The target is an ACT domain-containing protein from Ceratopteris richardii.

Target sequence: MNGHHGAAMPDDAQGRADYPVVEVTSMANRTWRVKIMCGTRPRMLQSLIEGIENAGLLLNHVDVSVREEIINLYVVGSLQDGDGIATTIEAATFRESLLQIIHNEMAI

Starting binder: SLDRALGLENAGDRKPIRKALQALFSNGERILHPENFEEFKARLEKEAPEFPEFFRRKREAALERSDSPEEYRKLFSFSSILKDLIAIYEEN

The two are predicted to dock like this:
């Protein structure tokens, strides 16, 4: 291989390390799991949490680790049916919204 | 603290909390969920003695604003507390 540790991996170089990891998974009982690995920025965690809540999720569980300017964020949240209308989440749209948040924060 | 001496006690309470959160988040995985939340609060209190006062004030504000136990639980929920702590962590 041309790179040492597969040099195209996240966090290798700023330009090459702008690739974040965002995984969203549907679970039972209208519950969603979100796993994010990205670089730090002044409002990165706030913006991500806001984005998760804006998708309709009430937070049940959040793990945060920030080491060497890398955020690892793990969130479990559940959809609420407070107005009698069932809210839904489309996984691809949700994942893209979180990636857009990261992109916007990284561009500042 | 110097913040207290300068009349910045309300603002200063958050600076020691922010530093404690920086240490906690940098030490690896943190679990912020119902089963481990009390252990997390205990570690935060140990690192930032100002945290119990901040926590008490948040609880009191939630009580003042709520008209029922259900409304209170929404205003003083895990999510509400976590969001406040995240904002403190990222505050300048």
């Amino acid at each position: 291989m041309n790179g040492h540790h597969g040099a195209a991996m996240p966090d290798d170089a700023q330009g090459r390390a702008d690739y974040p990891v965002v995984e969203v998974t549907s679970m039972a009982n209208r519950t969603w799991r979100v796993k994010i690995m990205c670089g730090t920025r002044p409002r990165m965690l706030q913006s991500l949490i806001e984005g998760i809540e804006n998708a309709g999720l009430l937070l049940n569980h959040v793990d945060v680790s920030v080491r060497e300017e890398i955020i690892n964020l793990y969130v479990v949240g559940s959809l609420q049916d407070g107005d009698g209308i069932a809210t839904t989440i489309e996984a691809a749209t949700f994942r893209e919204s979180l990636l857009q948040i990261i992109h916007n924060e990284m561009a500042i | 603290s110097l913040d207290r001496a300068l009349g910045l006690e309300n603002a200063g309470d958050r600076k020691p909390i922010r530093k404690a959160l920086q240490a906690l988040f940098s030490n690896g995985e943190r679990i912020l969920h119902p089963e481990n939340f009390e252990e997390f609060k205990a570690r935060l209190e140990k690192e930032a003695p100002e945290f119990p006062e901040f926590f008490r004030r948040k609880r009191e504000a939630a009580l003042e604003r709520s008209d029922s136990p259900e409304e209170y639980r929404k205003l003083f929920s895990f999510s509400s507390i976590l969001k406040d702590l995240i904002a403190i962590y990222e505050e300048n």

All structures and effects here come from comparing computed models, not from measurement.

The binder's Gly28, in a loop, grazes target Val64, Ser65 and Arg67, while its helical Leu82 rests on Val62. True or false: changing glycine 28 to glutamate and leucine 82 to tyrosine would cost predicted binding. True, and heavily: no reliable binding arrangement emerges. Lost loop flexibility or crowding at Val62 could be responsible.

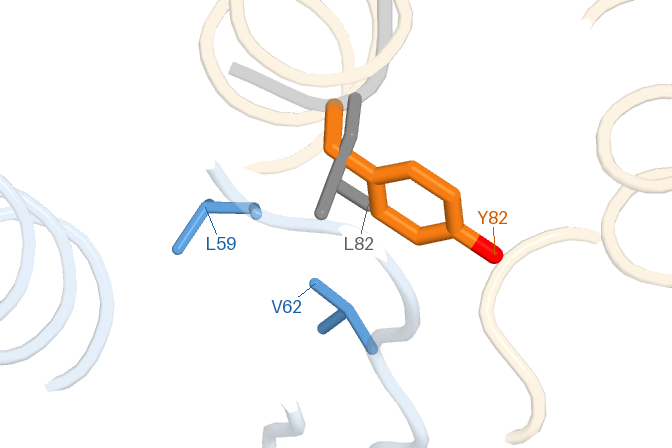
Leucine 82 to tyrosine near target Leu59 and Val62, with the old side chain gray, the new orange and target residues blue. Here and below, any dashes link polar atoms that lie close in one sampled model; the description keeps to bonds found in a majority of the models.

Binder Ser79 hydrogen-bonds to target Glu53, and Lys83 forms a salt bridge with it while touching Ile49. Are serine 79 to isoleucine and lysine 83 to serine tolerated? No, predicted affinity falls sharply, and the placement becomes uncertain. Glu53 probably misses its polar partners.

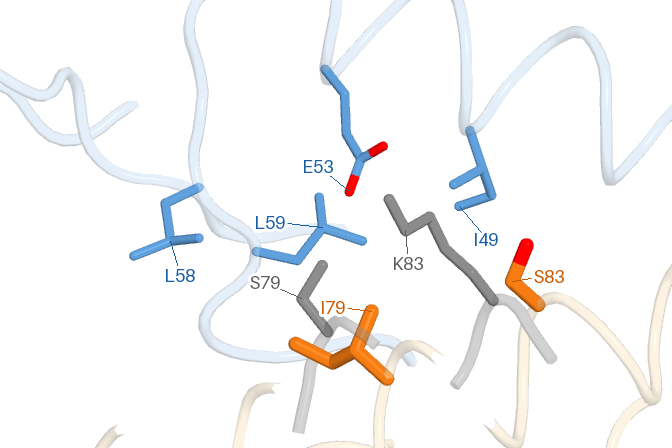
Serine 79 to isoleucine and lysine 83 to serine, overlaid on the earlier pose near target Ile49 and Glu53.

Besides that lysine, the binder has Phe25 against target Val64 and Val66, and Tyr89 against Leu45 and Val66. Do phenylalanine 25 to isoleucine, lysine 83 to asparagine and tyrosine 89 to methionine strengthen binding? No, modelled binding weakens greatly, with no dependable pose. Removing aromatic packing and a positive charge together may be too much.

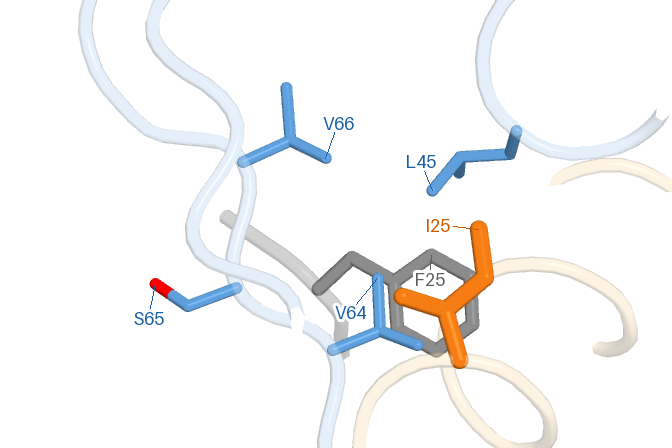
Phenylalanine 25 to isoleucine, overlaid on the earlier pose near target Leu45, Val64 and Val66.

Binder Phe25 covers those valines, while Ile31, on a strand, brushes target Val62 and Asp63. True or false: phenylalanine 25 to leucine with isoleucine 31 to phenylalanine would favor binding. False; the prediction is about unchanged, so the starting design stays. Leu25 preserves the packing and a backbone hydrogen bond to Val66, and Phe31 remains peripheral.

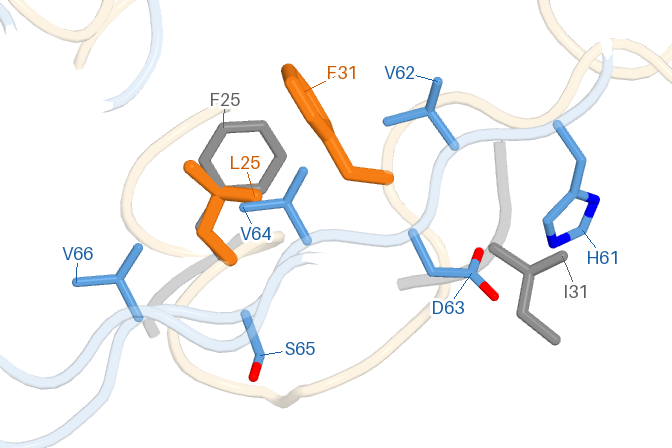
Phenylalanine 25 to leucine and isoleucine 31 to phenylalanine along target His61 to Val66.

Binder Ser26 lightly touches target Val66 and Arg67, and Ile86 lies against Leu45 and Gln46. True or false: serine 26 to alanine and isoleucine 86 to phenylalanine would cost binding. False; predicted binding improves, and this becomes the running best. Ala26 hydrogen-bonds to Arg67 through its backbone, and Phe86 spans Leu45 and Ile49, plausibly covering that greasy patch better. The binder's strand also re-pairs: Glu29 and His33 gain backbone bonds to target Val64 and Asn60, while Leu32 loses its bond to Val62. Neither substitution can take sole credit.

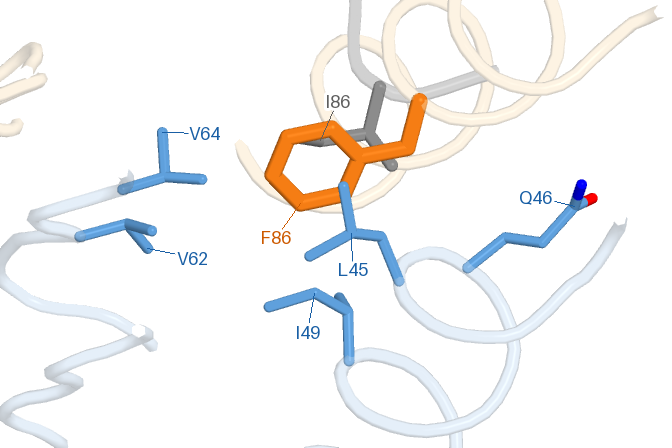
Isoleucine 86 to phenylalanine near target Leu45, Gln46 and Ile49.

On that strand, binder Glu29 pairs with target Val64, Arg30 makes a salt bridge with Asp63, and Leu32 leans on His61. Are glutamate 29 to valine, arginine 30 to lysine and leucine 32 to serine tolerated? Yes, predicted affinity even improves, giving a new running best that carries all three. Val29 keeps the pairing, Lys30 keeps the bridge and also touches His61, and Ser32 hydrogen-bonds to His61. Elsewhere, binder Phe25 reaches Leu45, Phe78 meets Asn60, and Ser79 bonds to the Leu59 backbone. Valine's preference for strands and serine's hydroxyl may both help.

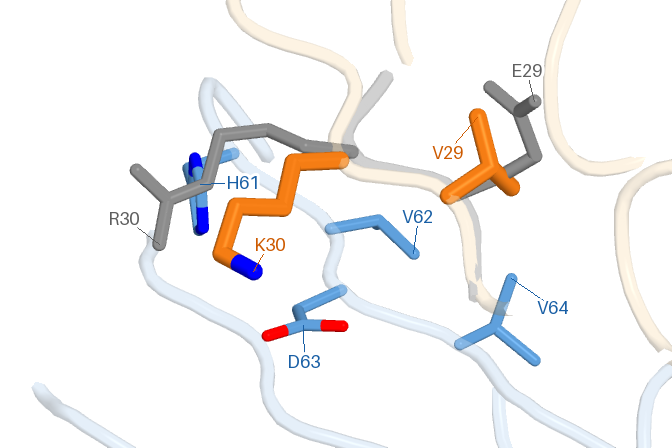
Glutamate 29 to valine and arginine 30 to lysine along target His61 to Val64.

Binder Ile31 pairs backbones with target Val62, whereas loop residue Asp13 has no lasting target contact. Do aspartate 13 to alanine and isoleucine 31 to leucine give stronger binding than the running best? No, computed binding weakens. Leu31 keeps the pairing and packs on Val62, but the contacts just gained by Phe25, Phe78 and Ser79 disappear, suggesting a shifted fit.

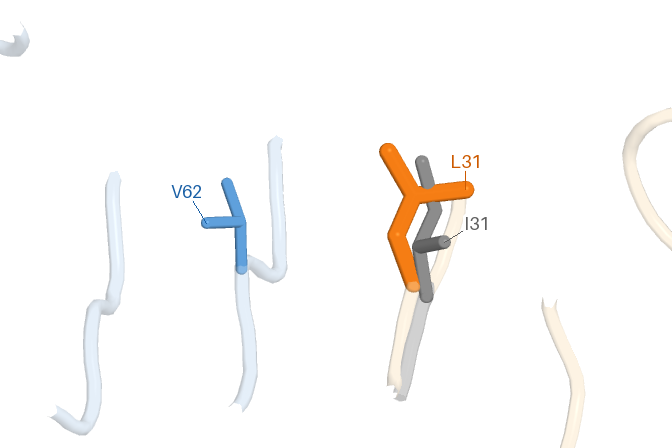
Isoleucine 31 to leucine beside target Val62.

The binder's helical Leu24 and Glu47 make no steady target contact, unlike the paired Ile31. True or false: leucine 24 to phenylalanine, isoleucine 31 to leucine and glutamate 47 to lysine would favor binding. False; the model disfavors them. The pairing with target Val62 survives, but the same neighboring contacts go. Leucine, less suited to strands than isoleucine, is a shared suspect.

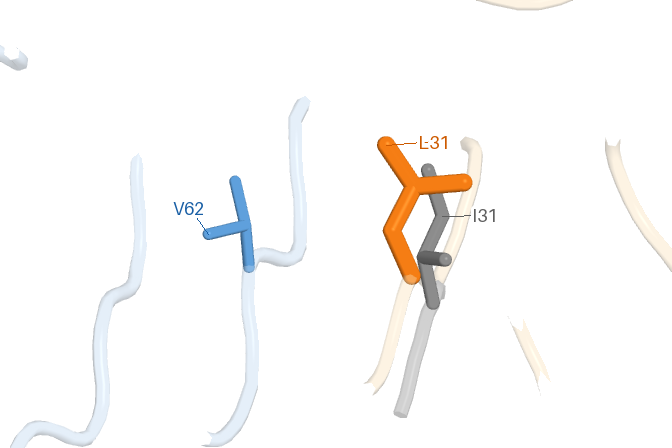
Isoleucine 31 to leucine next to target Val62.

Binder Asn27 hydrogen-bonds through its backbone to target Arg67, and the binder's Arg43 has no steady partner on the target. True or false: asparagine 27 to lysine and arginine 43 to glutamate would cost binding. False; predicted binding holds about level, and the running best stands. Lys27 keeps the bond, which needs no particular side chain.

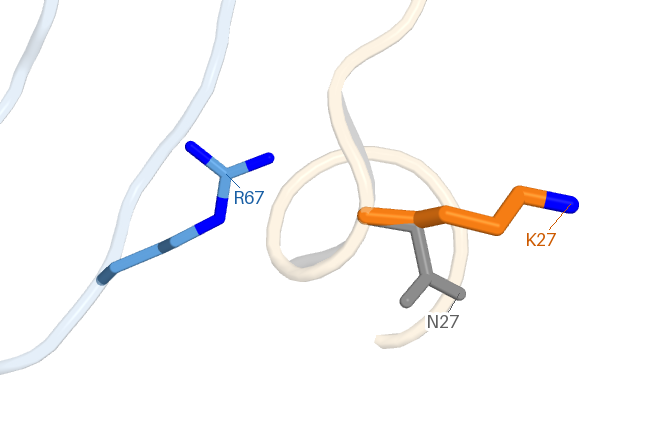
Asparagine 27 to lysine beside target Arg67.

Binder Asn27 and Ile31 both bond to the target through their backbones, while helical Phe51 makes no regular contact. Are asparagine 27 to lysine, isoleucine 31 to leucine and phenylalanine 51 to leucine tolerated? No, predicted affinity drops. Both bonds persist, but binder Phe78 trades Asn60 for Val62, and Ser79 leaves Leu59. Since Lys27 seemed harmless before, the leucines are likelier causes.

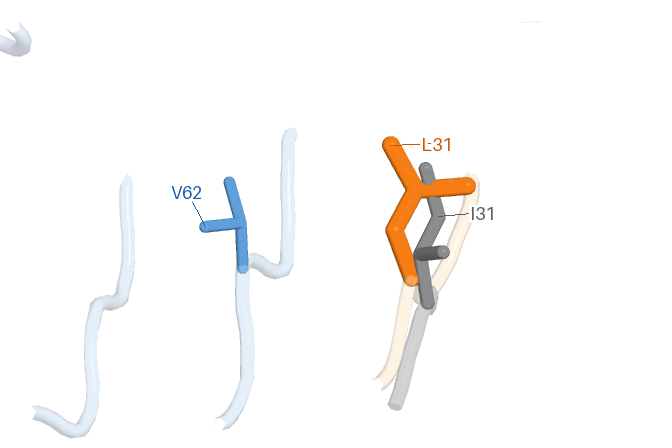
Isoleucine 31 to leucine alongside target Val62.

Binder Asp84, on a helix, has no stable target contact, and Ile31 pairs with target Val62. Do isoleucine 31 to leucine and aspartate 84 to alanine strengthen binding? No, it is predicted to weaken. Leu31 adds packing on Val62 and a backbone bond to His61, yet Phe25, Phe78 and Ser79 again lose contacts. The repetition implicates Leu31, although it is never tested alone.

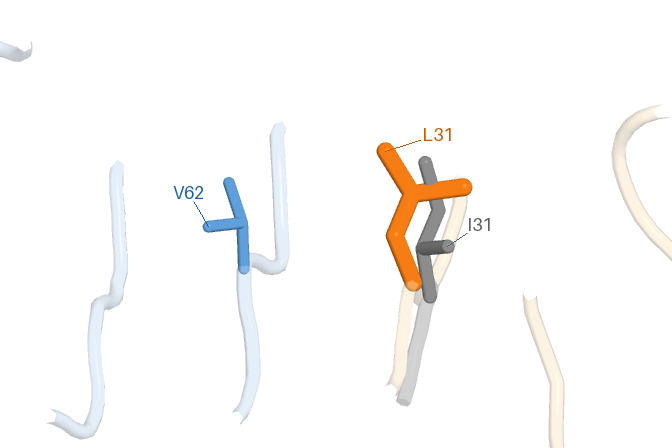
Isoleucine 31 to leucine with target Val62.

Binder Ser32 bonds to target His61, Lys83 bridges Glu50 and Glu53 while touching Ile49, and Phe86 covers Leu45 and Ile49. True or false: serine 32 to alanine, lysine 83 to arginine and phenylalanine 86 to tyrosine would favor binding. False; predicted binding is far poorer. Ala32 loses the hydrogen bond, Arg83 keeps only Glu53, and Lys30 loses its bridge to Asp63. Tyr86 still packs, so the polar losses may matter most, though its hydroxyl could also be unwelcome.

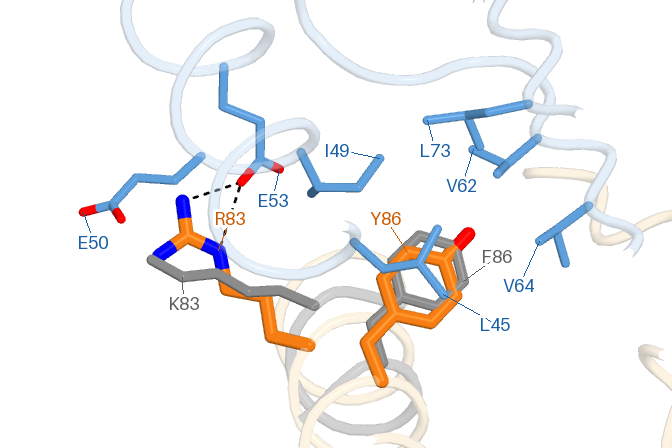
Lysine 83 to arginine and phenylalanine 86 to tyrosine near target Leu45, Ile49, Glu50 and Glu53.

Binder His33 pairs with the backbone of target Asn60, and loop residue Glu91 has no steady contact. True or false: histidine 33 to alanine and glutamate 91 to alanine would cost binding. True, the model predicts a loss. Ala33 stays paired, but Phe25, Phe78 and Ser79 shed the same contacts as with Leu31, so that pattern is not unique to leucine. Its cause here is unclear.

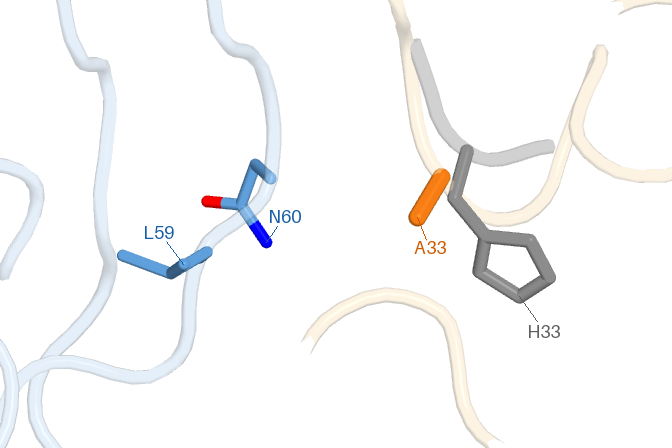
Histidine 33 to alanine beside target Leu59 and Asn60.

Binder Phe78 rests on target Leu59 and Asn60, and Tyr89 on Leu45 and Val66. Are phenylalanine 78 to glutamate and tyrosine 89 to tryptophan tolerated? No, predicted affinity plunges and no trustworthy pose remains. A charge against leucine, or an oversized ring, could explain it.

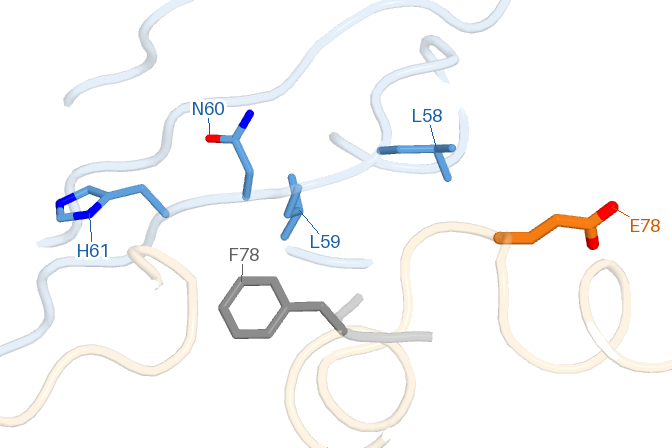
Phenylalanine 78 to glutamate, overlaid on the earlier pose near target Leu59 and Asn60.

Binder Val29 pairs with target Val64, Ser32 bonds to His61, and Phe86 spans Leu45 and Ile49. Do valine 29 to asparagine, serine 32 to alanine and phenylalanine 86 to methionine strengthen binding? No, computed binding is much weaker. Asn29 disengages, Ala32 only skims the target, and Met86 keeps just Leu45. Binder Phe25 and Ala26 lose backbone bonds too, suggesting that the strand and adjoining helix have slipped.

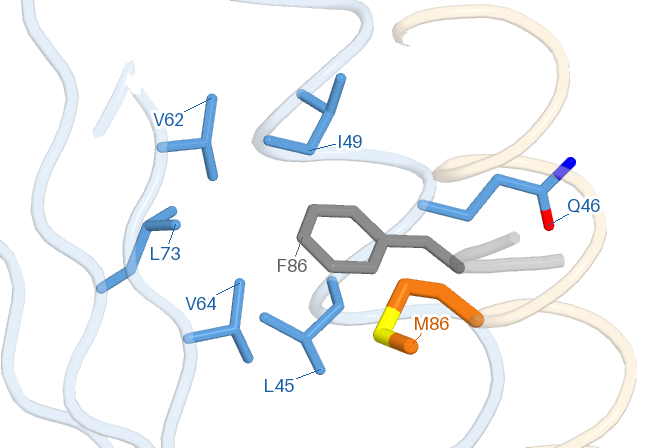
Phenylalanine 86 to methionine near target Leu45 and Ile49.

Beside the paired Val29, binder Lys30 contacts target His61 and Asp63, while helical Ala20 has no steady contact. True or false: alanine 20 to leucine, valine 29 to glutamine and lysine 30 to proline would favor binding. False; predicted binding declines. The Val64 pairing and Asp63 salt bridge vanish. Proline has no charge and fits strands poorly, making it a plausible cause.

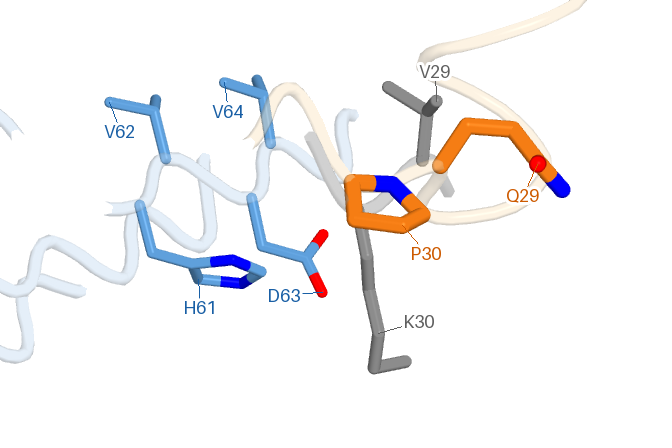
Valine 29 to glutamine and lysine 30 to proline along target His61 to Val64.

Binder Phe25 touches target Leu45, Val64 and Val66, and Ala87 sits against Gln46. True or false: phenylalanine 25 to methionine and alanine 87 to aspartate would cost binding. True, and the predicted loss is large. Met25 keeps the valines but misses Leu45, and Ser79 leaves Leu59. Asp87 still touches Gln46, but aspartate suits helices poorly and may be repelled by the target's acidic residues.

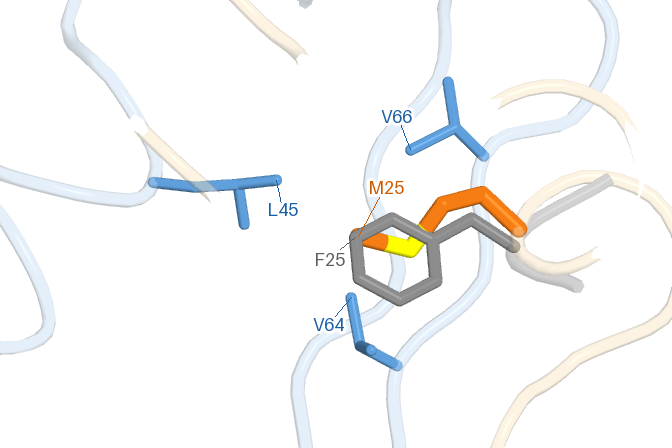
Phenylalanine 25 to methionine near target Leu45, Val64 and Val66.

The best design overall carries serine 26 to alanine, glutamate 29 to valine, arginine 30 to lysine, leucine 32 to serine and isoleucine 86 to phenylalanine.

Final binder: SLDRALGLENAGDRKPIRKALQALFANGVKISHPENFEEFKARLEKEAPEFPEFFRRKREAALERSDSPEEYRKLFSFSSILKDLFAIYEEN

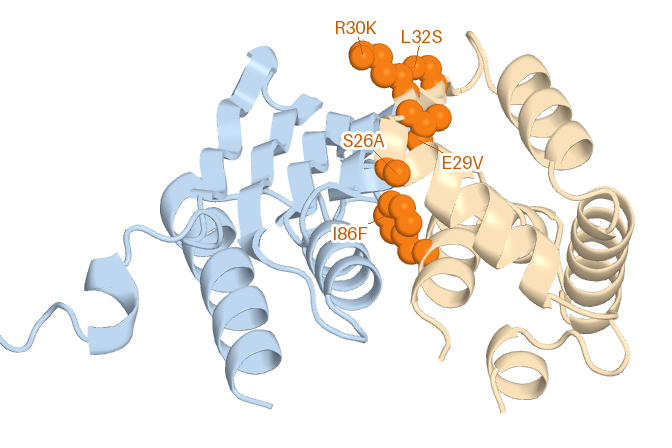
The final complex, with the target pale blue, the binder pale orange and the substituted side chains as orange spheres.

The predictions favor a binder strand paired along target Asn60 to Val64, with Val29, Ile31 and His33 supplying backbone bonds, Lys30 meeting Asp63 and Ser32 meeting His61. Around it they favor nonpolar cover: binder Phe25, Phe86 and Tyr89 over target Leu45, Ile49, Val64 and Val66, with Phe78 on Leu59 and Leu82 on Val62. Binder Lys83 complements Glu50 and Glu53, and Ser79 bonds to Leu59. Binder Glu90, never varied, hydrogen-bonds to the backbone of target Met44 to Gln46.

Although substitutions always come in groups, the models argue against leucine at binder position 31, proline in the strand, alanine at 32, acids at 78 or 87, and replacing Lys83 or Tyr89.